# Shaping a nanobody against a DUF6626 protein

The target was a DUF6626 family protein from Aurantimonas, possibly a single domain of it: MKISDVYRELSSAEFARSQLEFSEIWLGRSKRYYSHLLAEGREPGIGTLIALEGRLRRQAGIAVQPEDRELLRRLGQRLRLHIETRGLIRAHRTRAGISTAESESLDRPRT

The starting nanobody: QVQLQESGGGLVQPGGSLRLSCAASGTIFSLIFSGWYRQAPGKERELVASIIVNGRADYAESVEGRFTISRDNVKNTLYLQMNSLKPEDTAMYYCRDGNTNSWGQGTQVTVSS

Predicted structure:
Amino acid sequence: MKISDVYRELSSAEFARSQLEFSEIWLGRSKRYYSHLLAEGREPGIGTLIALEGRLRRQAGIAVQPEDRELLRRLGQRLRLHIETRGLIRAHRTRAGISTAESESLDRPRT
Amino acid sequence: QVQLQESGGGLVQPGGSLRLSCAASGTIFSLIFSGWYRQAPGKERELVASIIVNGRADYAESVEGRFTISRDNVKNTLYLQMNSLKPEDTAMYYCRDGNTNSWGQGTQVTVSS
């Protein structure tokens, strides 16, 4: 799941009418944040994704139409799974071994 | 954080009208969904109307055709025009936007003969 998938679905439903609006309202960042991510080929950090998930969930609670609720809930669930998967991958890498930076430490003698 | 203040409730006869207002302090209303809920004594809160930023409004079946939600983005205010009021509309009314997790004090609407 990429952030551009979320933008596309929200834009299609008219919940984000521009990249500027998506940045400010949904991502809680400056107006050009999303366009800069796209230009650099980057994805948002975990904190921005958590904020987005919260907004999707809260907006679903105010949507009267079932189709709007279903879309927003589905996006929120997919995003939550994505966030959890990133957390599990990070925890596994930390538990499984020493980072490359630690392995290259100059204070580590050779035996 | 946004603070919301409901006003405009009161006592009216069946068939009467009221206009509720919801003023936001602090940050601007969420630009996606804003809405009105109501809670009658002994019942759960229910969503009665919502409006999205492009002006599309949606209504619960029980109030459709009688209630009109609107927002004024310049005044940072959400409105609920309630016409043809019935005794079953008696409730505490609350506003909400999609960026707040807290409820205001609400405004009481009482419809009785």

The site spans the target's loop residues Glu14, Phe15 and Arg17, helical residues Glu24 to Trp26, and a helix-loop-helix stretch from Arg55 to Asp68. It mixes oily side chains with charges of both signs. Nothing here comes from a binding experiment: every structure and outcome is a prediction.

Each variant was built on the best design so far, the incumbent, and compared with it. Nanobody numbering runs sequentially along the chain rather than following an antibody scheme.

## The three CDR loops

The first variant combined L31G in CDR1 with G98Y in CDR3. Neither original residue had known partners, since the starting nanobody could not be placed reliably on the target. The model rated the variant less likely to bind. Its placement was also uncertain, so no contacts explained the drop.

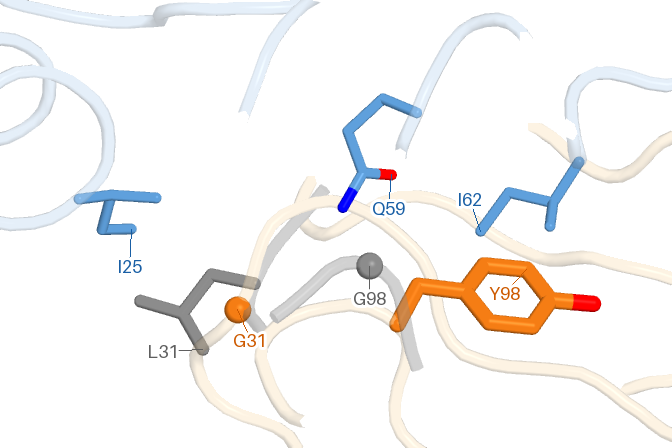
L31G and G98Y near target Ile25, Gln59 and Ile62, with old side chains gray, new ones orange and target residues blue. Throughout, dashed lines are the polar contacts of just the one model drawn; only those that persist from model to model count as bonds in the text.

Y59S replaced a large CDR2 aromatic, likewise without known partners. This variant was more likely to bind, by the model, and became the incumbent. The nanobody now had a defined position, with Ser59 just grazing target Val64. So light a contact suggests that shedding bulk mattered more than anything serine added.

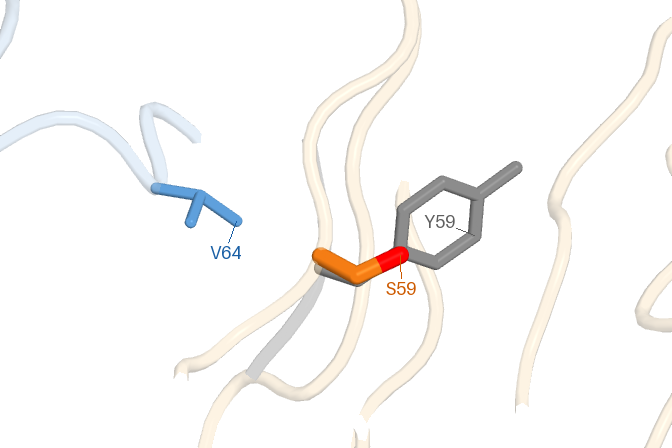
Y59S beside target Val64.

## Arg56 and Phe33 at the interface

R56L removed a CDR2 arginine that formed a salt bridge with target Asp68. Binding became far less likely in the model, which could no longer settle on a placement. Leucine cannot pair with a carboxylate, so the salt bridge was probably an anchor.

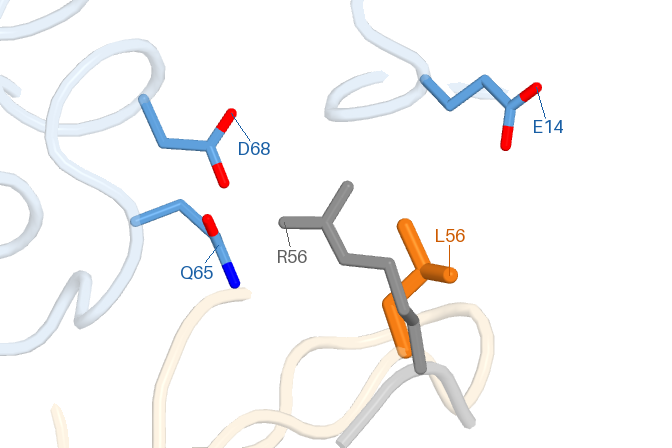
R56L, overlaid on the earlier design's pose, with target Glu14, Gln65 and Asp68.

Another variant paired R56L with F33Q. Besides the arginine's bridge to target Asp68, this involved CDR1's Phe33, which lay against target Phe15, Gln59, Ile62, Ala63 and Leu72 and made a backbone hydrogen bond to Gln59. The pair was predicted to be far less likely to bind, with no dependable placement. Since R56L had done as much alone, the glutamine could not be judged.

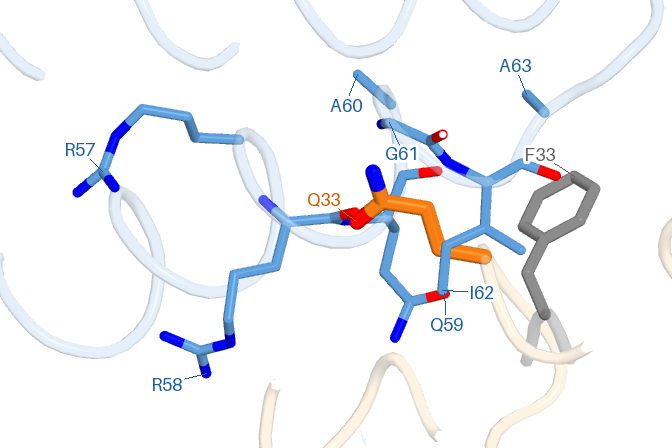
F33Q, overlaid on the earlier design's pose, with target Arg57 through Ala63.

F33K changed only that phenylalanine, putting a charge at the same largely hydrophobic patch. The model found it far less likely to bind and again could not place it. Burying lysine among oily groups probably cost too much in lost hydration.

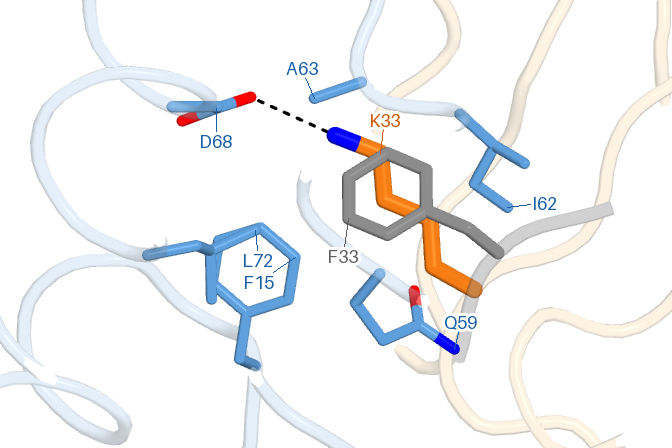
F33K with target Phe15, Gln59, Ile62, Ala63, Asp68 and Leu72.

F33L came with S30Y, which replaced a CDR1 serine that brushed target Gln59. The predicted chance of binding stayed about the same, and the incumbent remained. Leu33 kept the phenylalanine's partners except target Leu72, while Tyr30 found no lasting contact. Elsewhere, nanobody Tyr37 gained contact with target Ile62 and Ser50 lost it. In this pose, position 33 seemed to need hydrophobicity more than a ring.

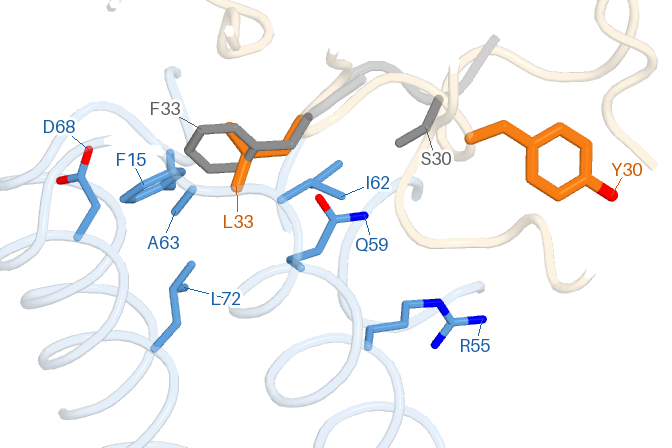
F33L and S30Y with target residues including Phe15, Gln59, Ile62 and Leu72.

## Around target Arg55 to Gln65

S34I and D58L introduced two hydrophobic side chains. CDR1's Ser34 had skimmed target Ile62. CDR2's Asp58 had rested against target Val64 and Gln65 and hydrogen-bonded to the latter, despite the like charge of Asp68 nearby. Together they made binding far less likely, by the model, and left the placement unresolved. A lost hydrogen bond or crowding at position 34 could have been responsible.

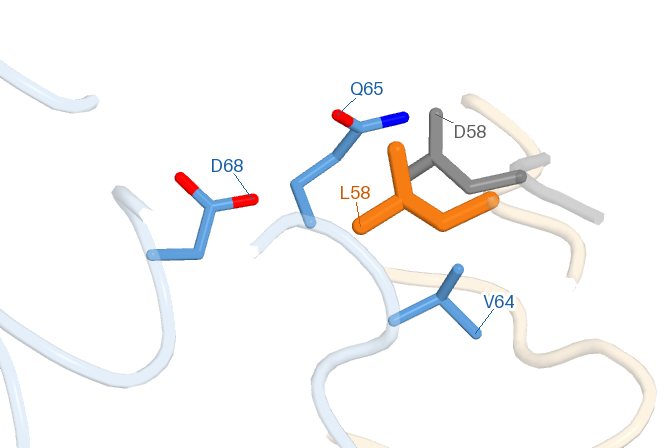
D58L, overlaid on the earlier design's pose, with target Val64, Gln65 and Asp68.

In CDR3, N99S shortened an asparagine that hydrogen-bonded to target Arg55. The variant was about as likely to bind as the incumbent, by the model, and was not kept. Ser99 had no consistent partner, and nanobody Asn54 traded a hydrogen bond to target Glu14 for contact with Arg17. The bond to Arg55 was apparently dispensable.

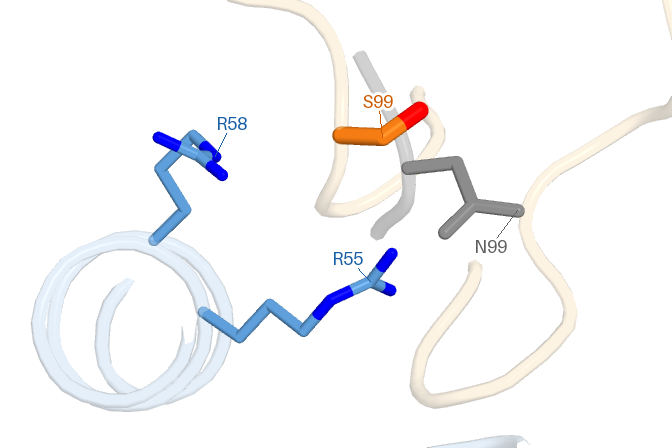
N99S with target Arg55 and Arg58.

S30E and S50D added two acids. Nanobody Ser30 had only a glancing contact with target Gln59, whereas CDR2's Ser50 nestled against target Ile62 and Val64 and hydrogen-bonded to their backbones. The modelled likelihood of binding fell steeply, and no reliable placement survived. Aspartate cannot donate a hydrogen bond as serine's hydroxyl does, making it a plausible culprit, though the glutamate may have contributed.

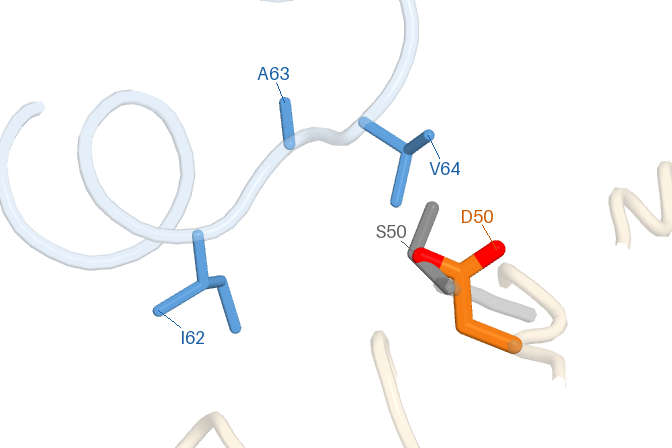
S50D with target Ile62, Ala63 and Val64.

S34V and G98A were modest enlargements. Nanobody Ser34 sat at the edge of target Ile62, and Gly98 made a backbone hydrogen bond to target Gln59. The model judged this pair more likely to bind, making it the incumbent. The pose shifted: Ala98 leaned on Ile62, which Val34 still only brushed. Nanobody Phe33 reached target Arg55 and Arg58 and nanobody Ile52 reached Gln59, while Leu31 and Ile32 left target Ile25. Small nonpolar groups may suit the surface around Ile62, but this variant did not separate their effects.

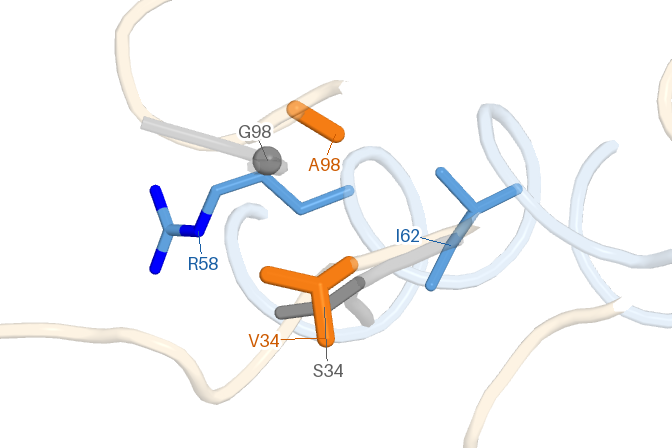
G98A and S34V with target Arg58 and Ile62, the old binder overlaid on the new pose.

## Where CDR1 and CDR2 meet the target

I32L moved the branch point of a CDR1 side chain that now lacked a stable partner. The model saw essentially no change in the likelihood of binding, so Ile32 stayed. Leucine found no stable partner either, which probably explained the indifference.

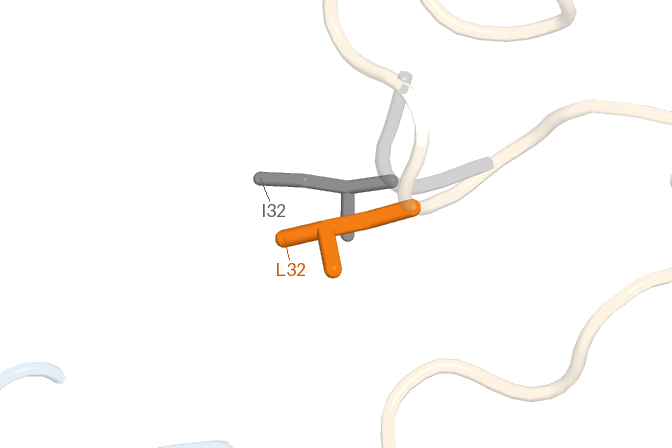
I32L, with no target residue close enough to be drawn.

D58S removed the CDR2 acid that touched target Val64 and sat near Asp68. By the model, it was less likely to bind. Ser58 still touched Val64, but nanobody Tyr37 and Asn54 lost hydrogen bonds to the backbones of target Gly61 and Glu14, and Leu47 left target Ala63. The aspartate may have helped position the nanobody enough to outweigh any repulsion.

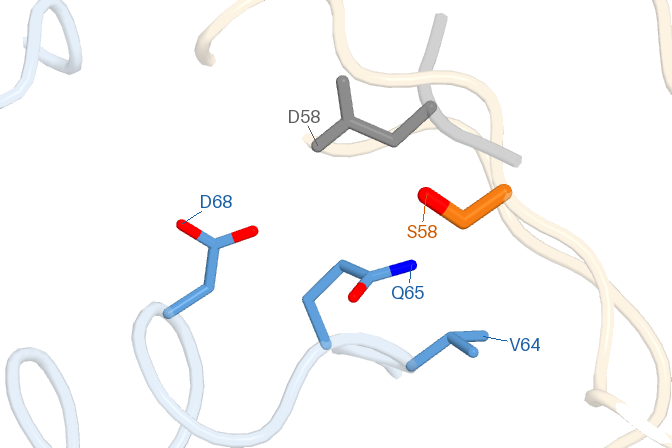
D58S with target Val64, Gln65 and Asp68.

I32L returned alongside I52L. Nanobody Ile32 had no regular partner, while CDR2's Ile52 lay against target Phe15 and Gln59. This variant was far more likely to bind, by the model, and took over as incumbent.

The pose moved again. Leu52 kept the old partners and added target Ile62, Ala63 and Asp68. Leu32 met target Ile25 and made a backbone hydrogen bond to Gln59. Nanobody Phe29 gained target Glu24 and Ile25, and Phe33 gained Trp26, although framework residues Tyr37 and Leu47 lost some contacts. Because I32L alone had been neutral, I52L seemed necessary, perhaps in cooperation with Leu32. Leucine branches farther from the backbone than isoleucine and probably fitted this hollow better, letting CDR1 settle too.

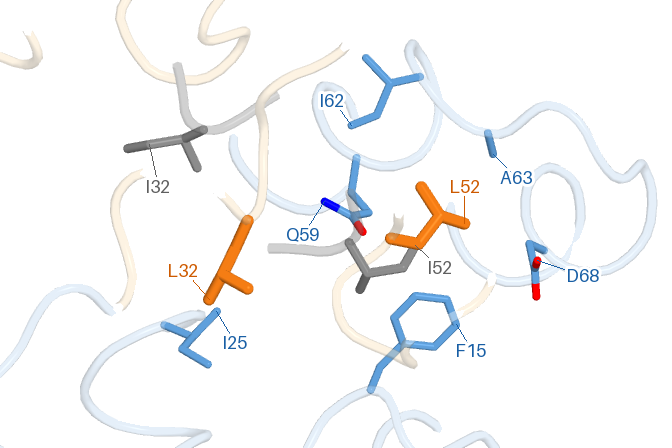
I52L and I32L with target Phe15, Ile25, Gln59, Ile62, Ala63 and Asp68.

## CDR3 and the flanks of CDR2

A98G removed a CDR3 methyl group that lightly touched target Arg58 and Ile62. The model considered the result far less likely to bind. Gly98 only skimmed Arg58. Despite new contacts from nanobody Asn99 and Asn101, Leu32 and Leu52 lost their hold on target Gln59, and Phe29 left Glu24. Alanine therefore mattered in this design, perhaps as a spacer or by restraining the loop.

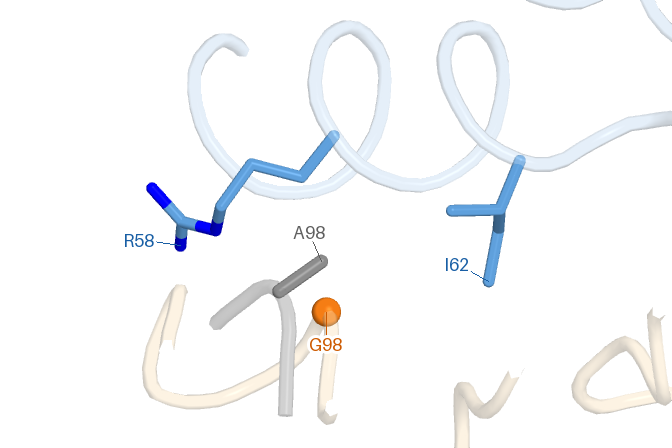
A98G with target Arg58 and Ile62.

S59W put a large ring in place of the CDR2 serine at the fringe of target Val64. Predicted binding became much less likely. Trp59 made no more contact than serine had. Nanobody Asp58 gained hydrogen bonds to the target backbone at Val64 and Gln65, but Phe29 lost target Glu24 and Ile25. Together with the original tyrosine, this suggested that bulk here disturbs how the nanobody sits.

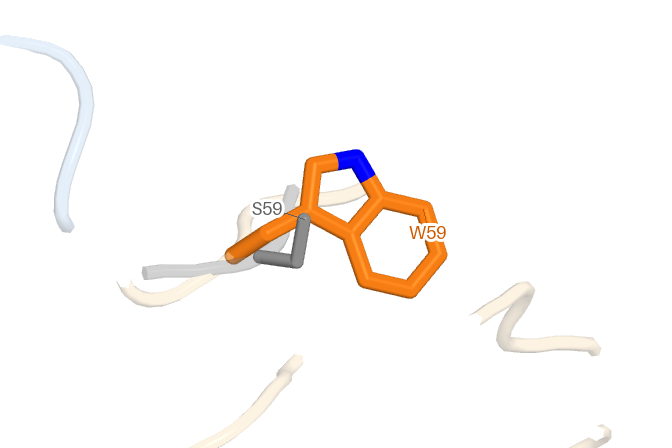
S59W, with no target residue near enough to be shown.

F33Y and N99F were tried together. Nanobody Phe33 now lay against target Ile25, Trp26, Arg55, Arg58 and Gln59, while Asn99 grazed the two arginines. The variant came out less likely to bind in the model. Phe99 rested on Arg58 and made a backbone hydrogen bond to it, but Tyr33 lost Ile25 and Trp26. The added hydroxyl may have suited that oily corner poorly, though Phe99 could share the blame.

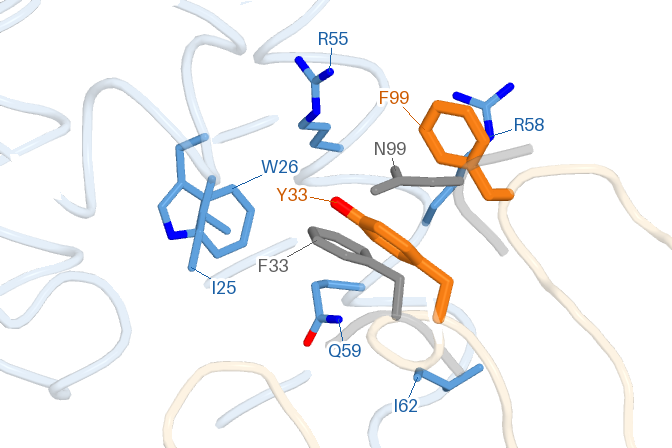
F33Y and N99F with target Ile25, Trp26, Arg55, Arg58, Gln59 and Ile62.

L52Y and A98L enlarged both the CDR2 leucine enclosed by target Phe15, Gln59, Ile62, Ala63 and Asp68 and the CDR3 alanine beside target Arg58 and Ile62. By the model, binding was far less likely. Tyr52 gave up Asp68 and hydrogen-bonded to the target's Val64 backbone, and Leu98 pressed against target Gly61 and Ile62. Meanwhile, nanobody Phe29 and Leu32 both lost target Ile25. Either larger side chain may have levered CDR1 away.

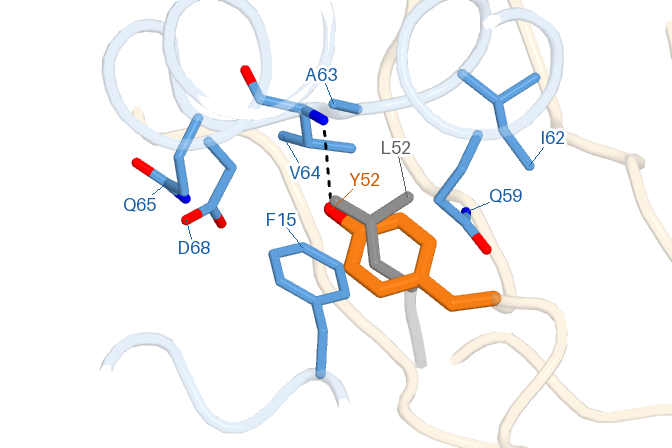
L52Y with target Phe15, Gln59, Ile62 through Gln65, and Asp68.

## What this target wants

The best design carried I32L, S34V, I52L, Y59S and G98A. The model placed it confidently and rated it far more likely to bind than the starting nanobody.

Its sequence: QVQLQESGGGLVQPGGSLRLSCAASGTIFSLLFVGWYRQAPGKERELVASILVNGRADSAESVEGRFTISRDNVKNTLYLQMNSLKPEDTAMYYCRDANTNSWGQGTQVTVSS

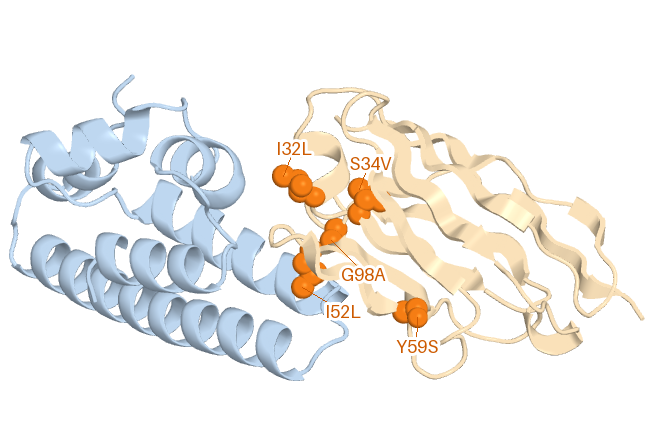
The final complex, with the target pale blue, the nanobody pale orange and side chains that differ from the start as orange spheres.

The predictions favored a hydrophobic center built from CDR1 and CDR2. Nanobody Phe29, Leu32, Phe33 and Val53 covered target Ile25, with Phe33 and Val53 also reaching Trp26. Nanobody Leu52 fitted among target Phe15, Gln59, Ile62 and Ala63, and the backbones of Leu32 and Val53 hydrogen-bonded to Gln59.

Around that center, they favored keeping polar partners: nanobody Arg56 for target Glu67 and Asp68, nanobody Asp58 for target Gln65, and Ser50 for the backbone of target Ile62. Small side chains suited the edges, with serine at nanobody position 59 and alanine at 98.

The clearest things to avoid in the nanobody were lysine at 33, losing the arginine at 56, a large aromatic at 59 and, in the final pose, glycine at 98. An acid at 50 and extra bulk at 52 or 98 were suspect, though tested only in combinations. New local contacts did not make a variant more likely to bind, by the model, when they came at the cost of CDR1's grip on target Glu24 and Ile25.